A tyrosine on a helix of ZapC, a cell division protein from Vibrio vulnificus, lies at the center of this site, where both helices of a 65-residue minibinder meet it. All structures and binding effects described here are computed, not measured.

Target sequence: MLKPSDKWSWYFDKPSGRLMLDLGDRYLFQTNLSDKLLVDCAFSYNDFTVDDASAFQTFKECLSSLDLSEYRRDELTLYCVAAKRFHKPVQPKSWFFHSTGSDYQPSEGELVQLQNGLNQGLFIVLEAGDNASLVSCVELEGFMLSGSKSLSYGEAIKVMHDRMSTAARMNTLMPMALVG

Starting binder: MLPVSVRVKLTPEIRKILRDLGIPVEDDEWQRLKRSQLKSDNNFSFFIYWLKENGYEIEVEETDQ

Backbone model:
């Protein structure tokens, strides 16, 4: 079972232009965070902290309901941990998504649905703000934002809460019991 | 230094992983996986690490050429 190790550390890799997780013994995990998406501290050496390990456990548990192989789940969990810690602040790009008209308030680690005229898909909440949250695509085939632009598996985007809904729970809508 | 392929002993869980990765299962007991079959450009190293950490039987193959 994959679990955080004392040997894990973060560094920025100039040749690839990406944040990397050094797993020790010459093993590497390349994140999906390029230099344009990173906070300043990501360009220096960083320990894999107790907080990172806690986030790893939390995101892995939150992703357990998805129909993913354990390999893909662990890959996505590491994308989530990296983005939670090192993704720079960005403005929402909510115009790619249809409004739900709700007062929805997501929590970190929650699965939410986003939709537009092209498709719908699931995202995990990485950081919940007051009116918008940073979320990551959990769809292996990605999510089409427009006819020419898409998000890949694990890519993050910031979206206003009024575009989000809880993951669908169709089998929980049994015939309505009458009040009283 | 970087491996170019790995052979992994098939189990029900490995078969599920291969299906999830979109890799056809074509062998009975061992499956060869090439670096190019993973869509993650540089995460073949992580895949091998992950297999080891989960206790799967593997043989790492490196090319000298």
């Amino acid at each position: 079972m994959l679990k955080p190790s004392d040997k894990w550390s973060w560094y920025f890799d100039k040749p690839s232009g990406r944040l990397m997780l050094d797993l020790g013994d010459r093993y590497l995990f390349q994140t999906n965070l390029s230099d344009k998406l990173l906070v300043d501290c990501a360009f220096s050496y960083n320990d894999f902290t107790v907080d990172d390990a806690s986030a790893f456990q939390t995101f892995k548990e939150c992703l357990s309901s998805l129909d993913l192989s354990e390999y893909r789940r662990d890959e996505l969990t590491l994308y989530c941990v990296a983005a939670k810690r090192f993704h720079k602040p960005v403005q929402p790009k909510s115009w790619f998504f249809h409004s739900t008209g709700s007062d929805y308030q997501p929590s970190e680690g929650e699965l939410v649905q986003l939709q537009n005229g092209l498709n719908q898909g699931l995202f995990i909440v990485l950081e919940a703000g007051d009116n918008a949250s940073l979320v990551s695509c959990v769809e292996l085939e990605g999510f089409m934002l427009s006819g020419s632009k898409s998000l890949s598996y694990g890519e993050a985007i910031k979206v206003m809460h009024d575009r989000m809904s809880t993951a669908a729970r169709m089998n929980t809508l049994m015939p309505m019991a009458l009040v009283g | 230094m970087l491996p170019v392929s790995v052979r992994v002993k098939l189990t029900p869980e490995i078969r599920k992983i291969l299906r999830d990765l979109g890799i056809p299962v074509e062998d009975d007991e061992w499956q060869r996986l090439k670096r190019s079959q993973l869509k993650s450009d540089n995460n073949f190293s992580f895949f091998i690490y992950w297999l080891k950490e989960n206790g799967y039987e593997i043989e790492v193959e490196e090319t000298d050429q």

That tyrosine is ZapC Tyr71. Each mutant is made from, and compared with, the working design, meaning the best binder so far. Changed residues always belong to the binder, and the partners they touch belong to ZapC.

## Asp20Phe

Asp20, in helix 1, hydrogen-bonds to Ser69 and rests against Arg72. Phenylalanine here is predicted to be harmless. Its ring lies against Leu68 and Ser69, which may offset the lost hydrogen bonds. The working design keeps aspartate.

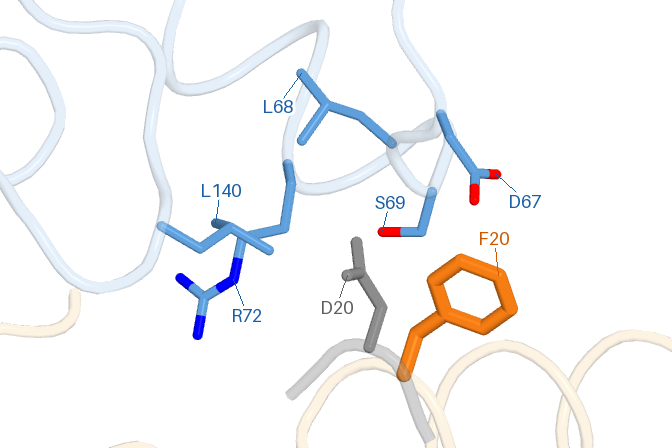
Asp20Phe, with the old side chain gray, the new one orange, and target residues including Leu68, Ser69 and Arg72 blue. In every panel, a dashed line is a polar contact in that particular model; a bond that most other predictions lack is treated as absent in the text.

## Met1Ser + Asn42Ala + Glu62Tyr

Asn42, in helix 2, hydrogen-bonds to Gln30. In the binder's loops, Met1 grazes Arg26 and Glu62 has no lasting partner. Computed binding goes up, and this becomes the working design. Ala42 touches Gln30 without the hydrogen bond, while Ser1 brushes Arg26 and Tyr62 brushes Tyr27. These contacts do not explain the gain, and no single change can be credited.

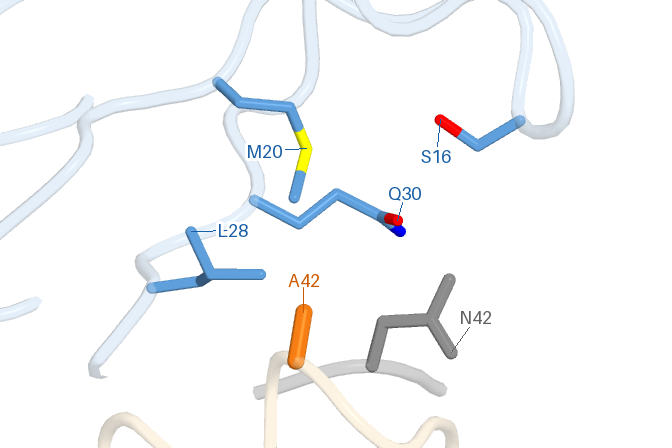
Asn42Ala near target Met20, Leu28 and Gln30.

## Ile17Gln

Ile17, in helix 1, leans on Tyr71. The mutant ranks slightly worse and is dropped. Gln17 only skims Glu70 and Tyr71, suggesting that a polar amide covers the ring less well than a branched hydrocarbon.

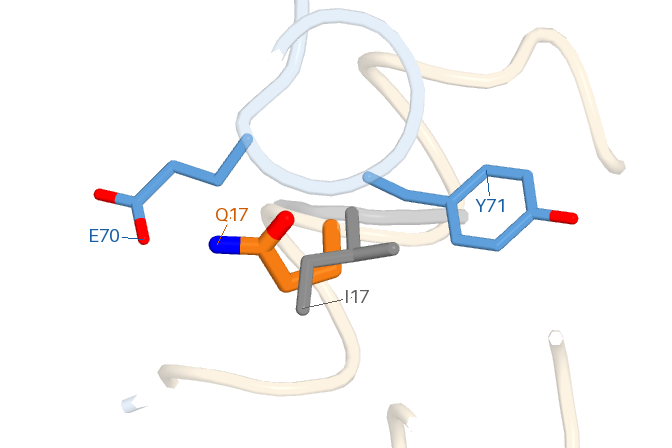
Ile17Gln beside target Glu70 and Tyr71, with the old binder superimposed on the new pose.

## Tyr49Phe

Tyr49, in helix 2, nestles among Leu2, Leu23 and Tyr27 and hydrogen-bonds to Trp8. Removing its hydroxyl leaves computed binding about level, so tyrosine stays. Phe49 touches the same residues, which suggests that filling this hydrophobic patch matters more than the hydrogen bond.

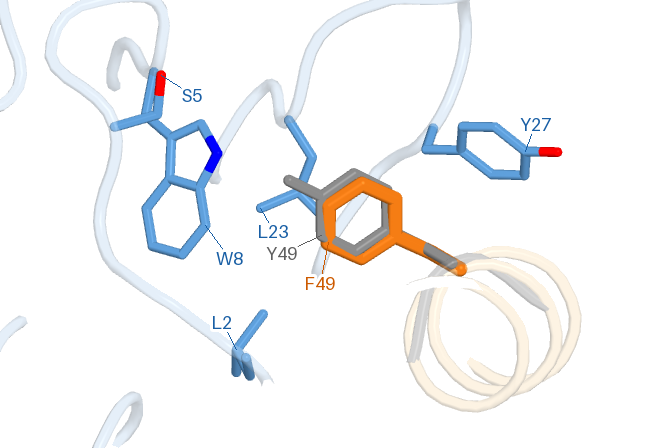
Tyr49Phe among target Leu2, Trp8, Leu23 and Tyr27.

## Trp50Tyr

Trp50, in helix 2, contacts Leu2, Glu70 and Tyr71 and hydrogen-bonds to Asp74. The change is predicted to be harmful and is not kept. Tyr50 bonds to Asp74 and the Tyr71 backbone but loses Glu70, and binder Glu53 lets go of ZapC Met1 and Leu2. Accommodating the hydroxyl may shift this end of the helix.

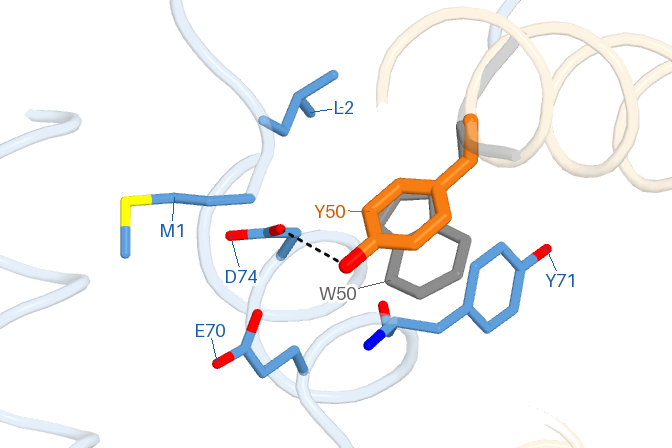
Trp50Tyr with target Leu2, Glu70, Tyr71 and Asp74.

## Leu21Val + Trp50Asn

Leu21, in helix 1, touches Tyr71, as does Trp50 alongside its bond to Asp74. The pair ranks about the same and is not adopted. Both smaller residues still reach Tyr71, and Asn50 preserves the Asp74 bond. A large ring at position 50 thus seems dispensable, at least alongside Val21, perhaps because an amide NH can stand in for the indole NH.

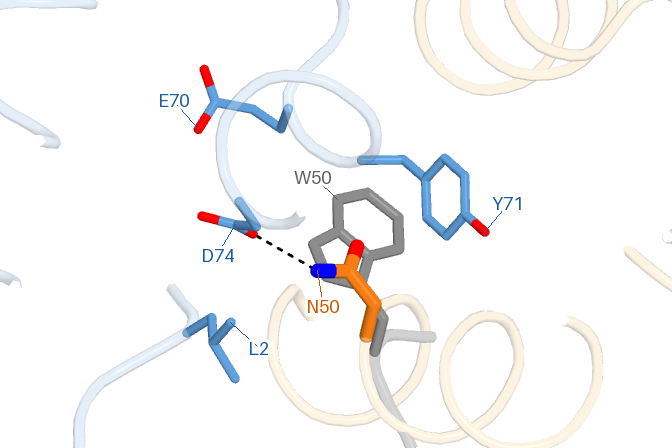
Trp50Asn with target Leu2, Glu70, Tyr71 and Asp74.

## Ile17Tyr

An aromatic ring replaces the isoleucine resting on Tyr71. Computed binding goes down, so Ile17 remains. Tyr17 hydrogen-bonds to Tyr71, but binder Leu21 loses that ring, and binder Asp20 loses bonds to Ser69 and Arg72. The added bulk probably displaces helix 1.

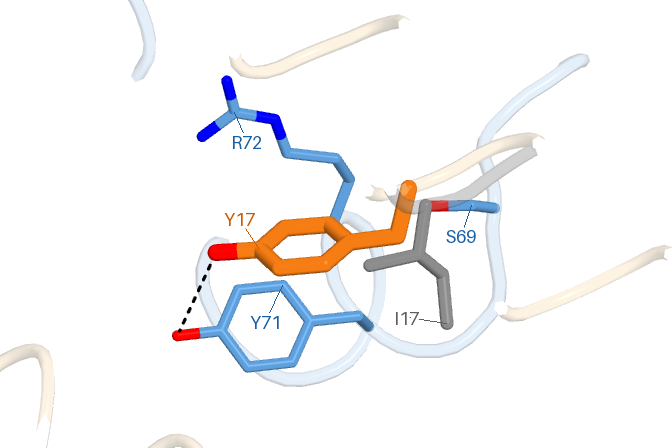
Ile17Tyr near target Ser69, Tyr71 and Arg72.

## Leu21Ala + Tyr49Phe

Leu21 contacts Tyr71, while Tyr49 bonds to Trp8 in the hydrophobic patch. Trimming both is predicted to be harmless, and the working design stands. Ala21 leaves Tyr71 and just grazes Arg72, while Phe49 still fills the patch. Binder Glu13 now meets Ser69 and Glu70, possibly compensating, although it brings like charges together.

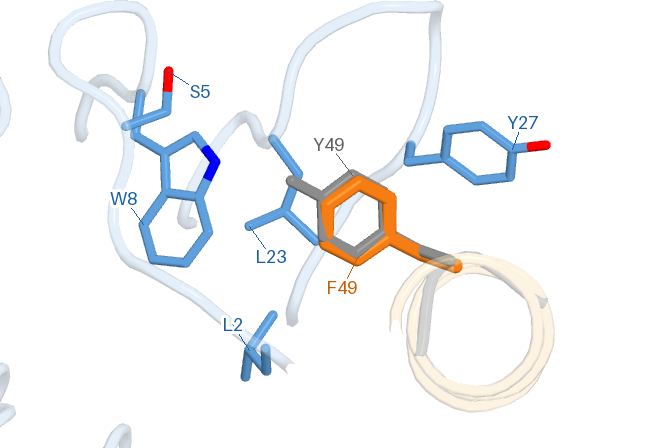
Tyr49Phe surrounded by target Leu2, Trp8, Leu23 and Tyr27.

## Ser45Asn + Trp50Tyr

Ser45, in helix 2, hydrogen-bonds to the backbone of Leu28 on a ZapC strand, and Trp50 bonds to Asp74. This mutant ranks worse and is set aside. Asn45 keeps the Leu28 bond and Tyr50 adds bonds to the target backbone, but binder Phe46 loses its own backbone bond to Leu28. Tyr50 is the likelier cause, since it also ranks worse alone.

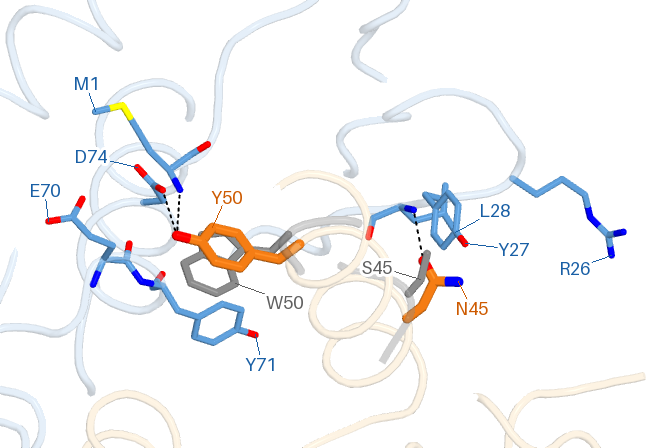
Ser45Asn + Trp50Tyr with target Tyr27, Leu28, Tyr71 and Asp74.

## Leu21Gln + Ala42Leu

Leu21 sits against Tyr71, and Ala42 against Gln30. Together the changes are predicted to be harmful, and neither is kept. Gln21 makes only faint contact with Tyr71 and Arg72, while Leu42 leaves Gln30 for Tyr71. Binder Asp20 loses bonds to Ser69 and Arg72. Polarity at 21, bulk at 42 or both may reposition the binder.

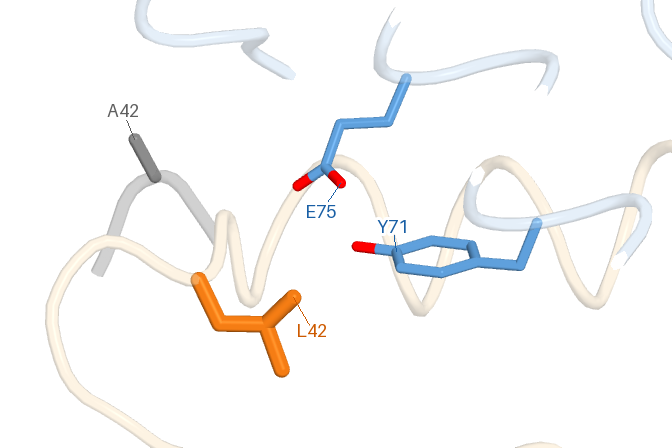
Ala42Leu near target Tyr71 and Glu75, with the old binder overlaid on the new pose.

## Asp20Asn

In the working design, Asp20 hydrogen-bonds to Ser69 and makes a backbone hydrogen bond with Arg72. With the neutral amide, the ranking hardly moves and the change is not adopted. Asn20 retains both partners, so the negative charge appears to contribute little at this side-chain length.

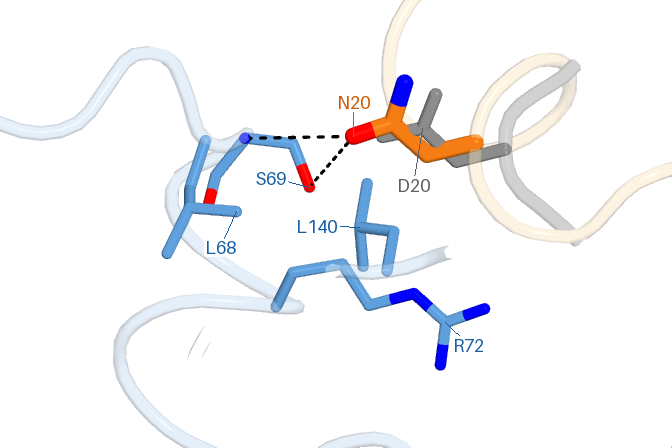
Asp20Asn beside target Ser69, Arg72 and Leu140.

## Asp20Glu

The same aspartate, bonded to Ser69 and Arg72, grows by a methylene. This is predicted to be helpful, and Glu20 enters the working design. It hydrogen-bonds to the side chain and backbone of Ser69 while lying against Arg72 and Leu140. The extra reach probably lets it combine polar bonds with broader packing than aspartate or asparagine manages, whereas phenylalanine offers packing only.

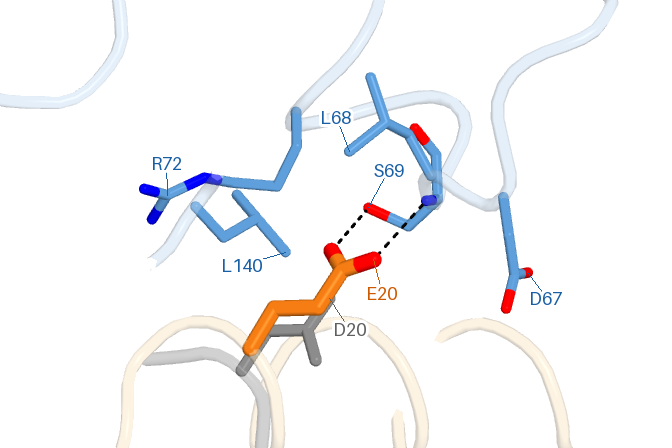
Asp20Glu beside target Ser69, Arg72 and Leu140.

## Ile48Val + Asn54Met

In helix 2, Ile48 touches Tyr27 and Asn54 touches ZapC Met1. Computed binding is essentially unchanged, and the pair is not carried forward. Val48 and Met54 keep the same partners, suggesting some freedom in side-chain size at these positions.

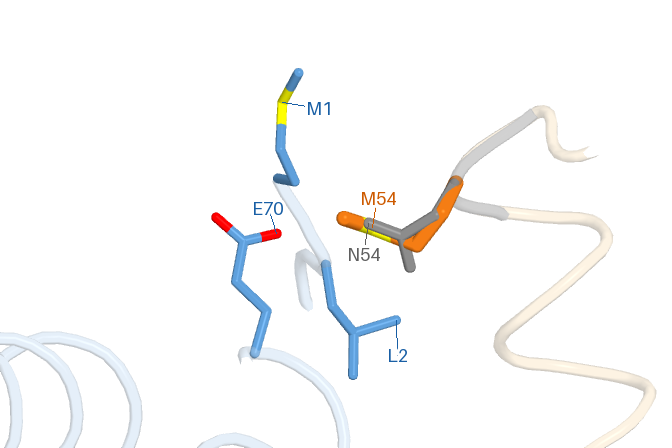
Asn54Met near target Met1, Leu2 and Glu70.

## Gly22Lys + Asn54Met

Gly22, in a loop, has no stable target contact, while Asn54 meets ZapC Met1. The mutant ranks level with the working design, which stays. Lys22 forms a salt bridge with Glu141, and Met54 spreads to Leu2 and Glu70. These gains may be offset as binder Trp50 loses Leu2 and binder Glu53 loses its backbone bond to ZapC Met1.

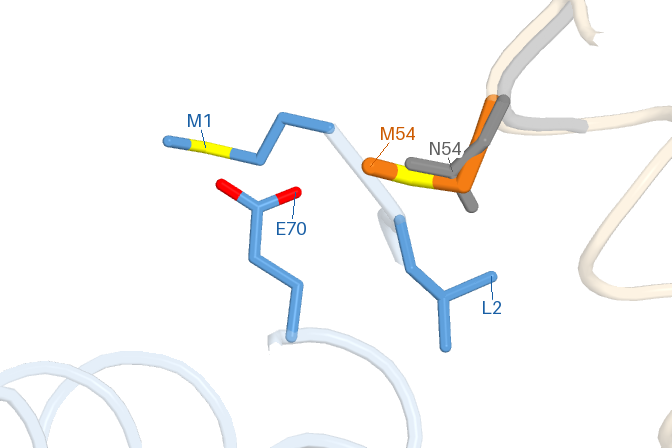
Asn54Met alongside target Met1, Leu2 and Glu70.

## Tyr56Glu + Val60Leu

Neither Tyr56, in a loop, nor Val60, in strand 3, holds any consistent contact with ZapC. Computed binding goes up slightly, and both changes join the working design. The new residues also stay off the target. Binder Glu13 gains contact with Glu70 and binder Leu21 loses Arg72, which does not clearly explain the small improvement.

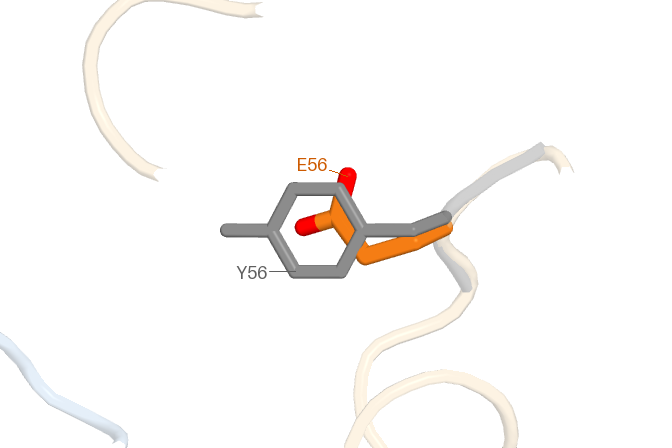
Tyr56Glu, with no target residue near enough to draw.

## Lys16Gln

Lys16, in helix 1, forms a salt bridge with Asp67 and runs along Leu68 and Ser69. Glutamine is predicted to be harmless, though lysine is retained. Gln16 touches only Ser69. The salt bridge is apparently worth little, as is common where water competes for the charges.

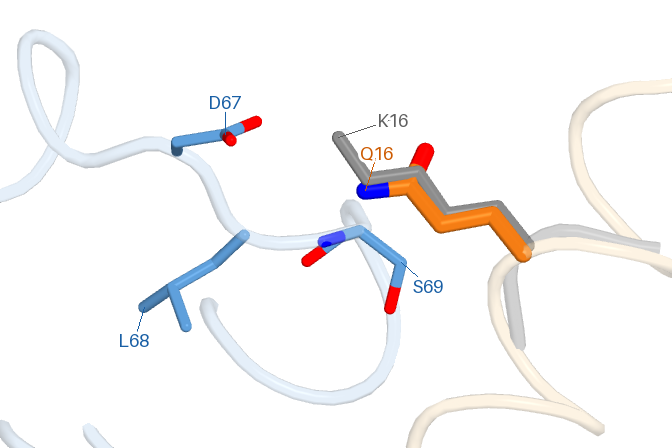
Lys16Gln by target Asp67, Leu68 and Ser69.

## Asn43Lys + Ser45Asn + Tyr49Met

Along helix 2, Asn43 brushes Tyr71, Ser45 bonds to the Leu28 backbone, and Tyr49 bonds to Trp8. The combination ranks about the same and is not kept. Lys43 gains a salt bridge with Glu75 and a hydrogen bond to Tyr79, Asn45 holds Leu28, and Met49 covers Leu2, Leu23 and Tyr27. Binder Phe46 loses its Leu28 bond and Glu75 contact, so gains and losses may cancel.

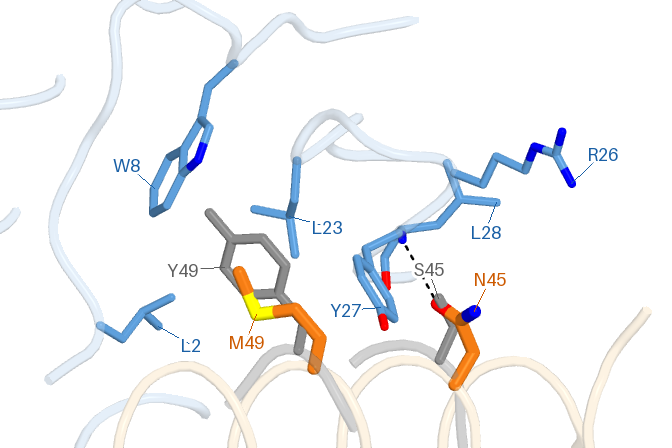
Ser45Asn + Tyr49Met with target Trp8, Leu23, Tyr27 and Leu28.

## What ZapC wants from a binder

The best design overall carries Met1Ser + Asp20Glu + Asn42Ala + Tyr56Glu + Val60Leu + Glu62Tyr. It ranks far better than the start, and its interface is predicted with confidence.

Final binder: SLPVSVRVKLTPEIRKILRELGIPVEDDEWQRLKRSQLKSDANFSFFIYWLKENGEEIELEYTDQ

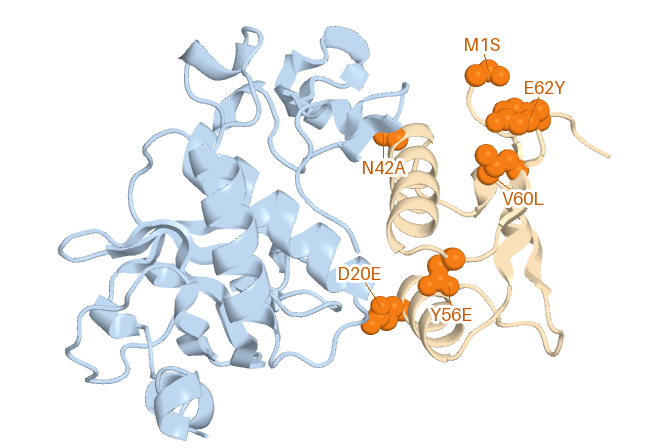
The final complex, with ZapC pale blue, the binder pale orange, and side chains that differ from the start as orange spheres.

The predictions favor a hydrophobic collar around ZapC Tyr71, formed by binder Ile17, Leu21, Phe46, Phe47 and Trp50. Phe46 reaches widely across the site, although neither phenylalanine is varied here. Position 49 suits a hydrophobic side chain facing Leu2, Leu23 and Tyr27, with no need for a hydroxyl. Position 50 suits tryptophan donating a hydrogen bond to Asp74, with asparagine tolerated alongside Val21. At position 20 the predictions prefer glutamate reaching Ser69, the only change shown to help on its own.

They disfavor glutamine or tyrosine at 17, tyrosine at 50, and glutamine at 21 paired with leucine at 42. Extra salt bridges and hydrogen bonds bring no predicted gain in the mutants that also give up established contacts.